Designing a minibinder against a Bacteroidota phosphatase

The target was a phosphatase from Bacteroidota, or possibly one domain of it. The site was a mostly helical surface where aromatic side chains and alanines lay among histidines and charged residues.

Target sequence: MTQPIKAIIFDLDGVIIDSNPAIVAFWSHWANHYGFDLTQDMILEWVYGRKVTATIEGLFSFTTQDQQHTIKEAGYAFDAAMHPTGIEGVQEFVEALKALDFPRGVATSSHKERMEQMLQRIGLPHHFEYSITAHDVQKGKPDPEPYLKMAAKLGMEPSNCLVFEDAISGVQSAIATGMTCIGIGNQLTAQSLLNEGAKEVIENFRSLTIEDAVMLTSNGFGYQLLL

Starting binder, 87 residues: NSSSSEELSELLEGVKDENPDLVERYEELKDEIDEGIVDEMMSKYEKGIFTKEDVLELADYIGENYPEDVSDLLMDIIILMIKKNNQ

A model of the two together, with the target as the first chain:
Amino acid sequence: MTQPIKAIIFDLDGVIIDSNPAIVAFWSHWANHYGFDLTQDMILEWVYGRKVTATIEGLFSFTTQDQQHTIKEAGYAFDAAMHPTGIEGVQEFVEALKALDFPRGVATSSHKERMEQMLQRIGLPHHFEYSITAHDVQKGKPDPEPYLKMAAKLGMEPSNCLVFEDAISGVQSAIATGMTCIGIGNQLTAQSLLNEGAKEVIENFRSLTIEDAVMLTSNGFGYQLLL
Amino acid sequence: NSSSSEELSELLEGVKDENPDLVERYEELKDEIDEGIVDEMMSKYEKGIFTKEDVLELADYIGENYPEDVSDLLMDIIILMIKKNNQ
Repeated sequence: MTQPIKAIIFDLDGVIIDSNPAIVAFWSHWANHYGFDLTQDMILEWVYGRKVTATIEGLFSFTTQDQQHTIKEAGYAFDAAMHPTGIEGVQEFVEALKALDFPRGVATSSHKERMEQMLQRIGLPHHFEYSITAHDVQKGKPDPEPYLKMAAKLGMEPSNCLVFEDAISGVQSAIATGMTCIGIGNQLTAQSLLNEGAKEVIENFRSLTIEDAVMLTSNGFGYQLLL
Repeated sequence: NSSSSEELSELLEGVKDENPDLVERYEELKDEIDEGIVDEMMSKYEKGIFTKEDVLELADYIGENYPEDVSDLLMDIIILMIKKNNQ
């Protein structure tokens, strides 16, 4: 049984680029610097899928404005030095969608410049016609605004959109719009994504195939790509 | 042999047209910057291997040892160095 879809929307970190280990290392450094350990619950709630300002508000609100400025400046330099690979299979999957001229976009909590830099580094510099970045929204994930704005840019009803997300806040954001969400996750994260309403969770893009405009996942779900 | 501070001054002069504010800030503040941190930054830059771990280590040192205006300048220079190595 297949579900018809007319567009696919990708989160950036943990979906397109394998950046989450570096992001966790960045925030663990600052947590240790300020005298606490970054726990898995903190990472799931405040780090994955969050704008820098939300993470600072959630975990570092006791720091001074000068200290927060230092963290943000270090973040820009850290991103410049970061060279993540693509999530396994993502380049081939996005190329297949492009070959079909299937609508696709990126919705990220990051700045546009970071998104463009990271996509360039993994060989996908012009593969997404539409983007929603941190500056495009007043409220970030988990608020539905980023995905609602993406649907508007695509000219699509949310019910015709499919989202790939790796973070609780991102799944919450997508589900609040009525979109179907596939989680990208592992043993530590999969149940949390399912609990928030992800239809299924896969590990990476090797877990799915496209044949005859049908996307089939390793879990046995099918999605008809309406061309 | 040129000192690391002379080498840094030459690097910044070479990018002055694109980065006039950065170079002006450097000229105003350079006497407040210890030779040791400049040695470390220039060493990483010249080797072409300025890692994200290096950034965190430098940010800790810089944040603990310099006021905000010098700290911001040093971090901006580090960003410039990394971007030039990425080209």

None of these binders was made or assayed, and all structures and outcomes are computed predictions. Each variant was compared with its parent, the best design up to that point, and only improvements were carried forward. All mutations were in the binder.

Variant 1. K52G+E64L+N86A changed Lys52, which lay against target Ala22, Phe78 and Ala81; Glu64, which grazed target His33; and Asn86, which hydrogen-bonded to the target's Ala80 backbone. Predicted binding was greatly impaired. The binder shifted, Gly52 only brushed its neighbors, and Leu64 and Ala86 made no lasting contact. Losing the lysine's hydrocarbon stem probably contributed.

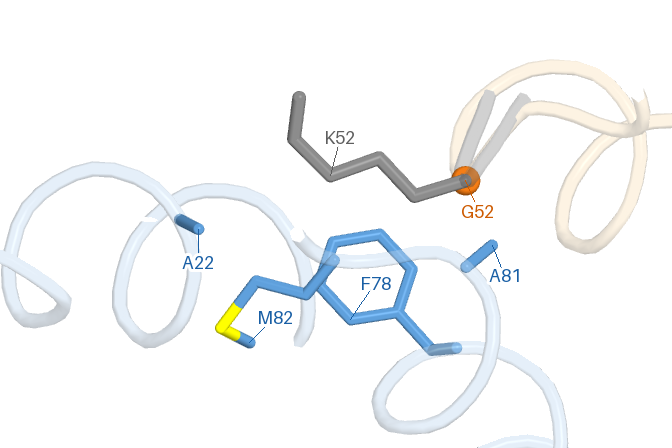
K52G near target Ala22, Phe78, Ala81 and Met82, with the old side chain gray, the new one orange and target residues blue. In every panel, a dashed line is a polar contact in that particular model; some don't hold up in repeat predictions, and the text doesn't count them.

Variant 2. T51V+L56Y replaced Thr51, a loop residue skimming target Ala81, and Leu56, seated against target Phe26, His29 and Phe78. The pair was a clear loser for predicted binding. No reliable binding mode emerged; tyrosine may have been too large for that aromatic cluster.

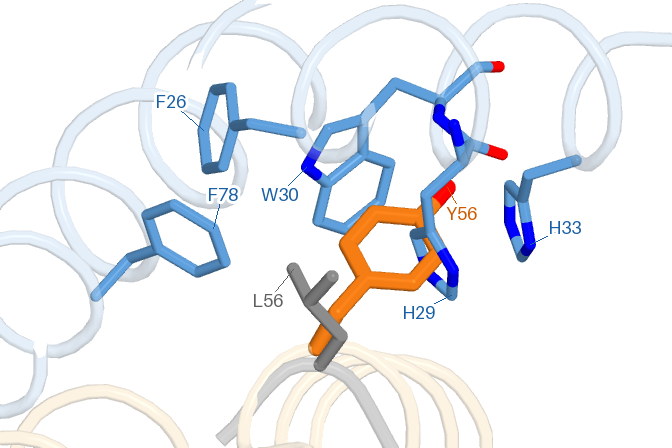
L56Y overlaid on the parent's pose, near target Phe26, His29 and Phe78.

Variant 3. L56H altered only the leucine facing target Phe26, His29 and Phe78. This binder was predicted to bind far more weakly than the parent. It could not be placed with confidence, suggesting that a polar ring was a poor substitute for leucine's nonpolar surface.

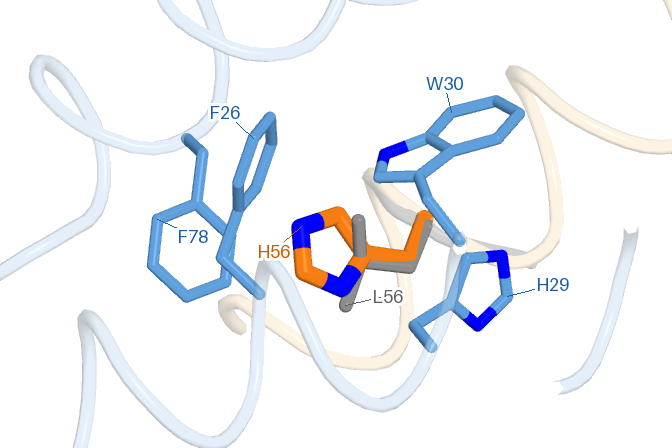
L56H overlaid on the parent's pose, near target Phe26, His29 and Phe78.

Variant 4. K52A+I78Y shortened the lysine beside target Ala22, Phe78 and Ala81 and enlarged Ile78, which just reached target Ala77. The prediction classed it as strongly affinity-reducing. Ala52 retained only target Phe78, and Tyr78 found no steady partner. Binder Ile82 gained target Ala77, but binder Asp60 lost its hydrogen bond to target His29. Alanine probably covered too little surface.

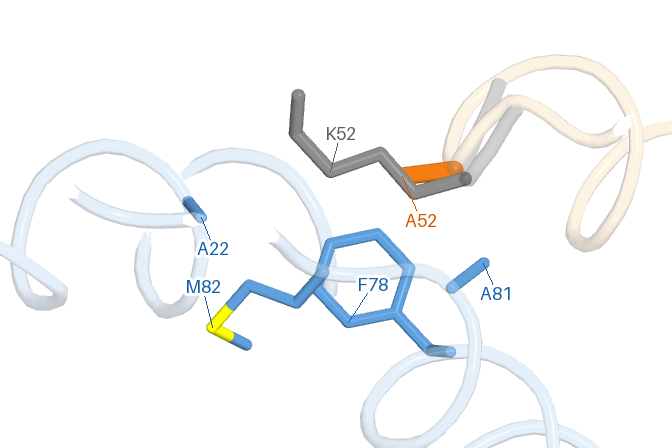
K52A near target Ala22, Phe78, Ala81 and Met82.

Variant 5. K52R+A59I+E64K changed Lys52 on the target's Phe78 patch, Ala59 against target Trp30, and Glu64 near target His33. The modelled interaction lost much of the parent's strength. With no dependable pose, the cause could not be traced to any one mutation.

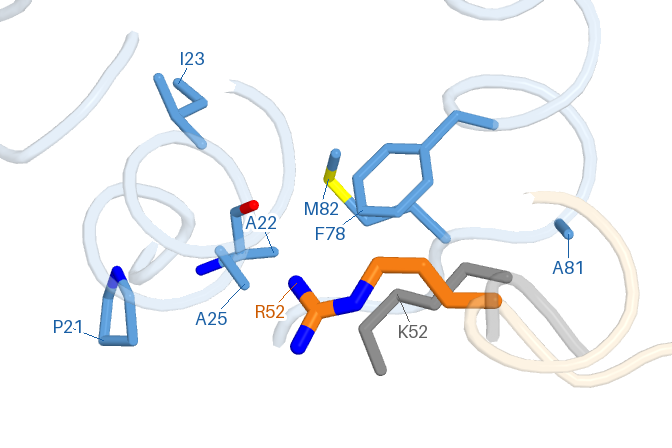
K52R overlaid on the parent's pose, near target Ala22, Phe78 and Ala81.

Variant 6. A59M+D60M+E64R replaced the binder residues that met target Trp30, hydrogen-bonded to His29 and grazed His33, respectively. The variant was expected to bind much less tightly than the parent. Its placement was uncertain. Methionine could not reproduce the aspartate's hydrogen bond, and the longer side chains may have crowded the interface.

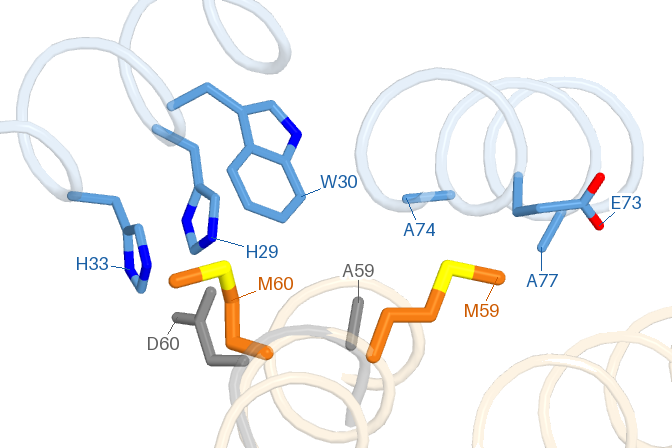
A59M and D60M overlaid on the parent's pose, near target His29, Trp30 and His33.

Variant 7. T51I changed the loop threonine at the edge of target Ala81. Predicted binding was impaired. Isoleucine made the same glancing contact, so the contacts did not explain the loss.

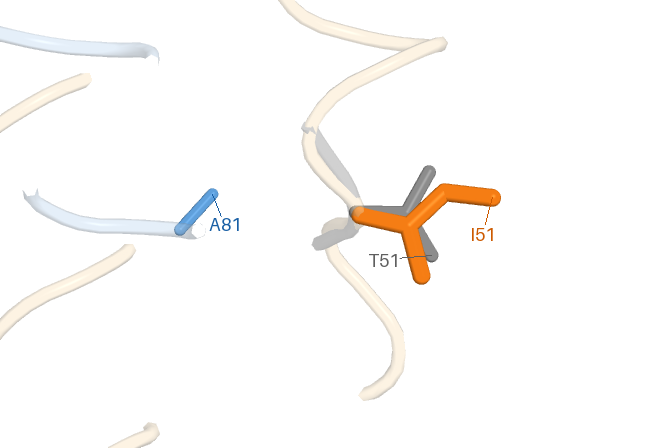
T51I beside target Ala81.

Variant 8. L56Y+A59F+D60P replaced Leu56 in the target's aromatic cluster, Ala59 against target Trp30, and Asp60, the partner of target His29. The combination was a heavy loser for computed binding. No trustworthy pose was found. Two added rings may not have fitted, and proline, lacking a backbone NH, could have disrupted the binder's helix.

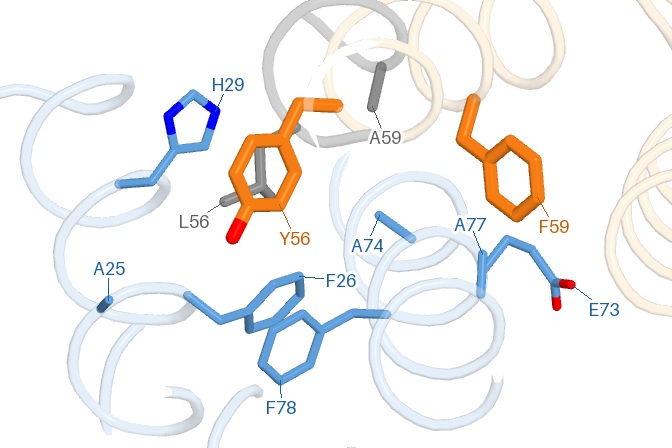
L56Y and A59F near target Phe26, His29, Ala74 and Phe78.

Variant 9. N86K replaced the asparagine bonded to the target's Ala80 backbone. This binder was predicted to bind more weakly than the parent. Lysine kept that bond, and binder Glu64 gained one to target His33. However, the new positive charge lay near target Arg121, making repulsion a likely cause.

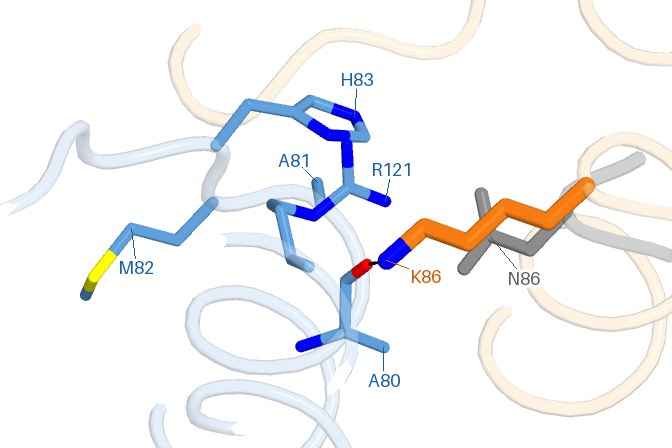
N86K near target Ala80, His83 and Arg121.

Variant 10. E64D shortened the glutamate that grazed target His33. The mutation was classed as affinity-enhancing in the prediction, and the variant became the parent. Asp64 still touched His33 only lightly, but binder Asp60 now rested against that ring. The shorter acid may have let this part of the helix settle closer.

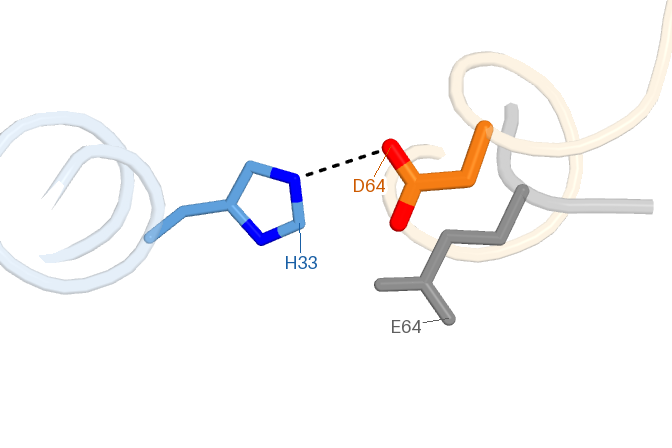
E64D beside target His33.

Variant 11. K52V+L56I changed Lys52, against target Ala22, Phe78 and Ala81, and Leu56, which contacted target Phe26, His29 and Phe78 and made a backbone hydrogen bond to His29. The modelled interaction lost strength. Val52 exchanged target Ala22 for Met82, while Ile56 lost Phe78 and the hydrogen bond. Binder Ala59 moved from target Trp30 to Ala74, and binder Asp60 bonded to target His33. Branching next to the backbone may have suited these positions poorly.

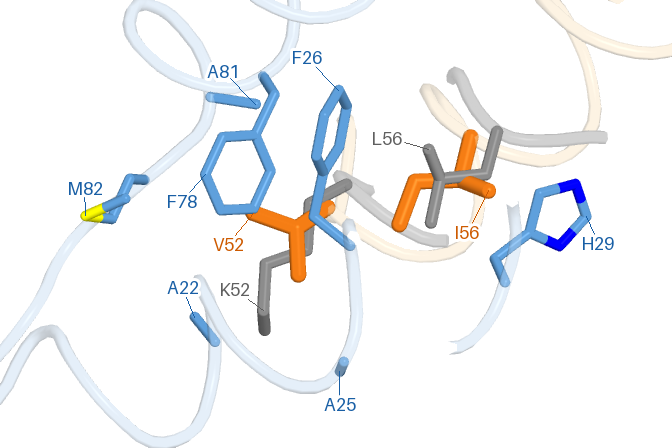
K52V and L56I near target Phe26, His29, Phe78 and Met82.

Variant 12. I82F enlarged the isoleucine lying across target Ala80 and Ala81. The variant was expected to bind far less tightly. It had no convincing pose, perhaps because this shallow alanine surface left no room for a ring.

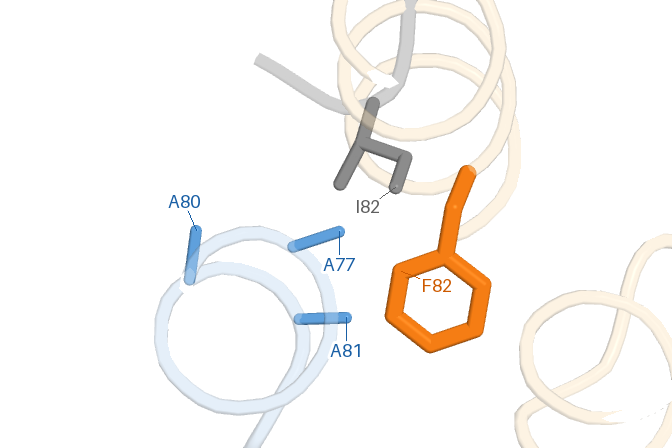
I82F near target Ala77, Ala80 and Ala81.

Variant 13. A59T+D60T replaced Ala59, against target Trp30, and Asp60, which hydrogen-bonded to target His29 and leaned on His29 and His33. Predicted binding was improved, and both threonines were carried forward. Thr59 met target Ala74, while Thr60 kept the His29 bond and the His33 contact. Binder Lys52 gained target Met82, although binder Asn86 lost its bond to target Ala80. Threonine's hydroxyl and methyl groups plausibly suited this partly polar surface, but neither mutation was tried alone.

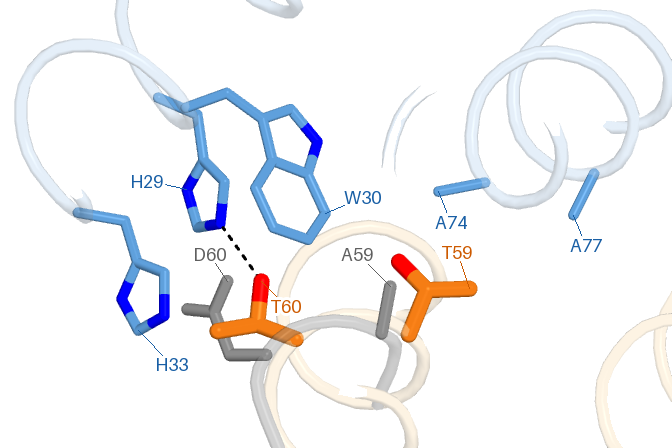
A59T and D60T near target His29, Trp30, His33 and Ala74.

Variant 14. M75L+I79E+N86S changed Met75, against target Glu73 and Ala74; Ile79, against target Tyr76 and Ala77; and Asn86, now only brushing target Ala80, His83 and Arg121. The set was a loser for predicted binding. Leu75 lost Ala74, Ser86 lost Ala80, and Glu79 kept the isoleucine's neighbors. Binder Leu56 regained its backbone bond to target His29, and binder Lys83 reached target Ala80. These gains may have been outweighed by placing a charge on a largely nonpolar patch.

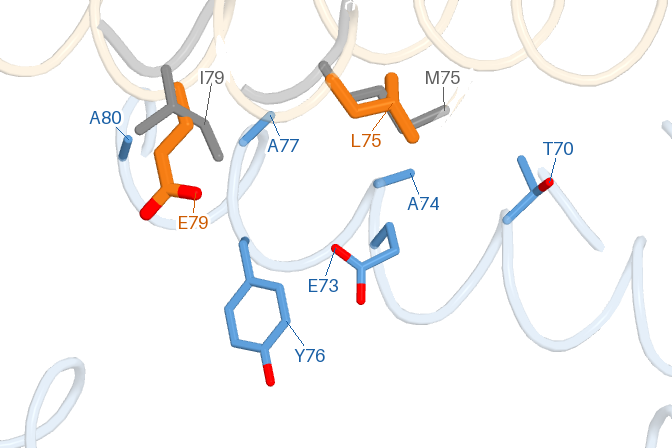
M75L and I79E near target Glu73, Ala74, Tyr76 and Ala77.

Variant 15. V55F+D64H+S71N replaced Val55, against target Ala77 and Phe78; Asp64, by now hydrogen-bonded to target His33; and Ser71, which had no regular partner. This binder was predicted to bind far more weakly than the parent. No pose was well supported. Crowding by Phe55 was one plausible cause, and removal of Asp64 another.

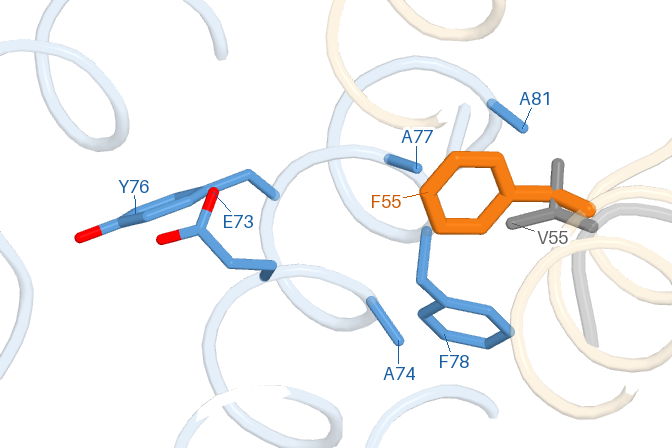
V55F overlaid on the parent's pose, near target Ala77 and Phe78.

Variant 16. K52L+S71L+I78L changed Lys52, against target Ala22, Phe78, Ala81 and Met82; the unengaged Ser71; and Ile78, which skimmed target Ala77. The prediction classed the set as affinity-enhancing, and it was kept. Leu52 held all the lysine's partners except Ala22, Leu71 reached target Glu73, and Leu78 sat firmly on target Ala77. Binder Ile82 also gained Ala77, and binder Asn86 bonded to target His83 and the Ala80 backbone. Binder Asp72 no longer rested against target His69 but kept its hydrogen bond. Broader nonpolar contact probably helped, though the credit could not be divided among the leucines.

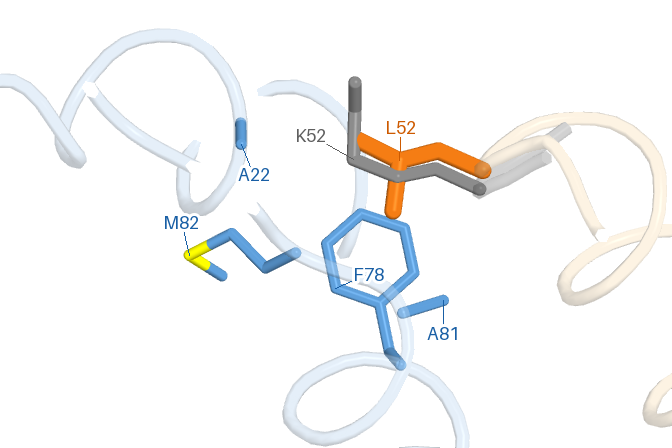
K52L near target Ala22, Phe78, Ala81 and Met82.

Variant 16 was the best design overall. Carrying K52L+A59T+D60T+E64D+S71L+I78L, it had a confidently modelled interface and was predicted to bind far better than the starting binder.

Final sequence: NSSSSEELSELLEGVKDENPDLVERYEELKDEIDEGIVDEMMSKYEKGIFTLEDVLELTTYIGDNYPEDVLDLLMDILILMIKKNNQ

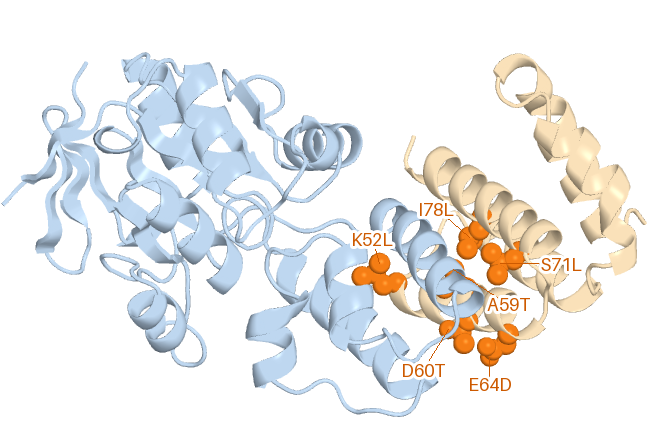
The final complex, with the target pale blue, the binder pale orange and side chains that differ from the start as orange spheres.

The predictions favored medium-sized aliphatic side chains at the center of the interface. Binder Leu52, Val55 and Leu56 surrounded target Phe78, with Leu56 also meeting Phe26 and His29. Binder Leu78, Ile79 and Ile82 covered the target surface formed by Tyr76, Ala77, Ala80 and Ala81. Compact polar residues were favored around this core: binder Thr59 faced target Ala74, while binder Thr60, Asp64, Asp72 and Asn86 hydrogen-bonded to target His29, His33, His69 and His83, respectively.

The predictions argued most directly against histidine at binder position 56, phenylalanine at 82, isoleucine at 51 and lysine at 86, near target Arg121. Evidence from combined mutations also disfavored very small residues at 52, bulky ones at 55, 56, 59 and 78, and an acid at 79.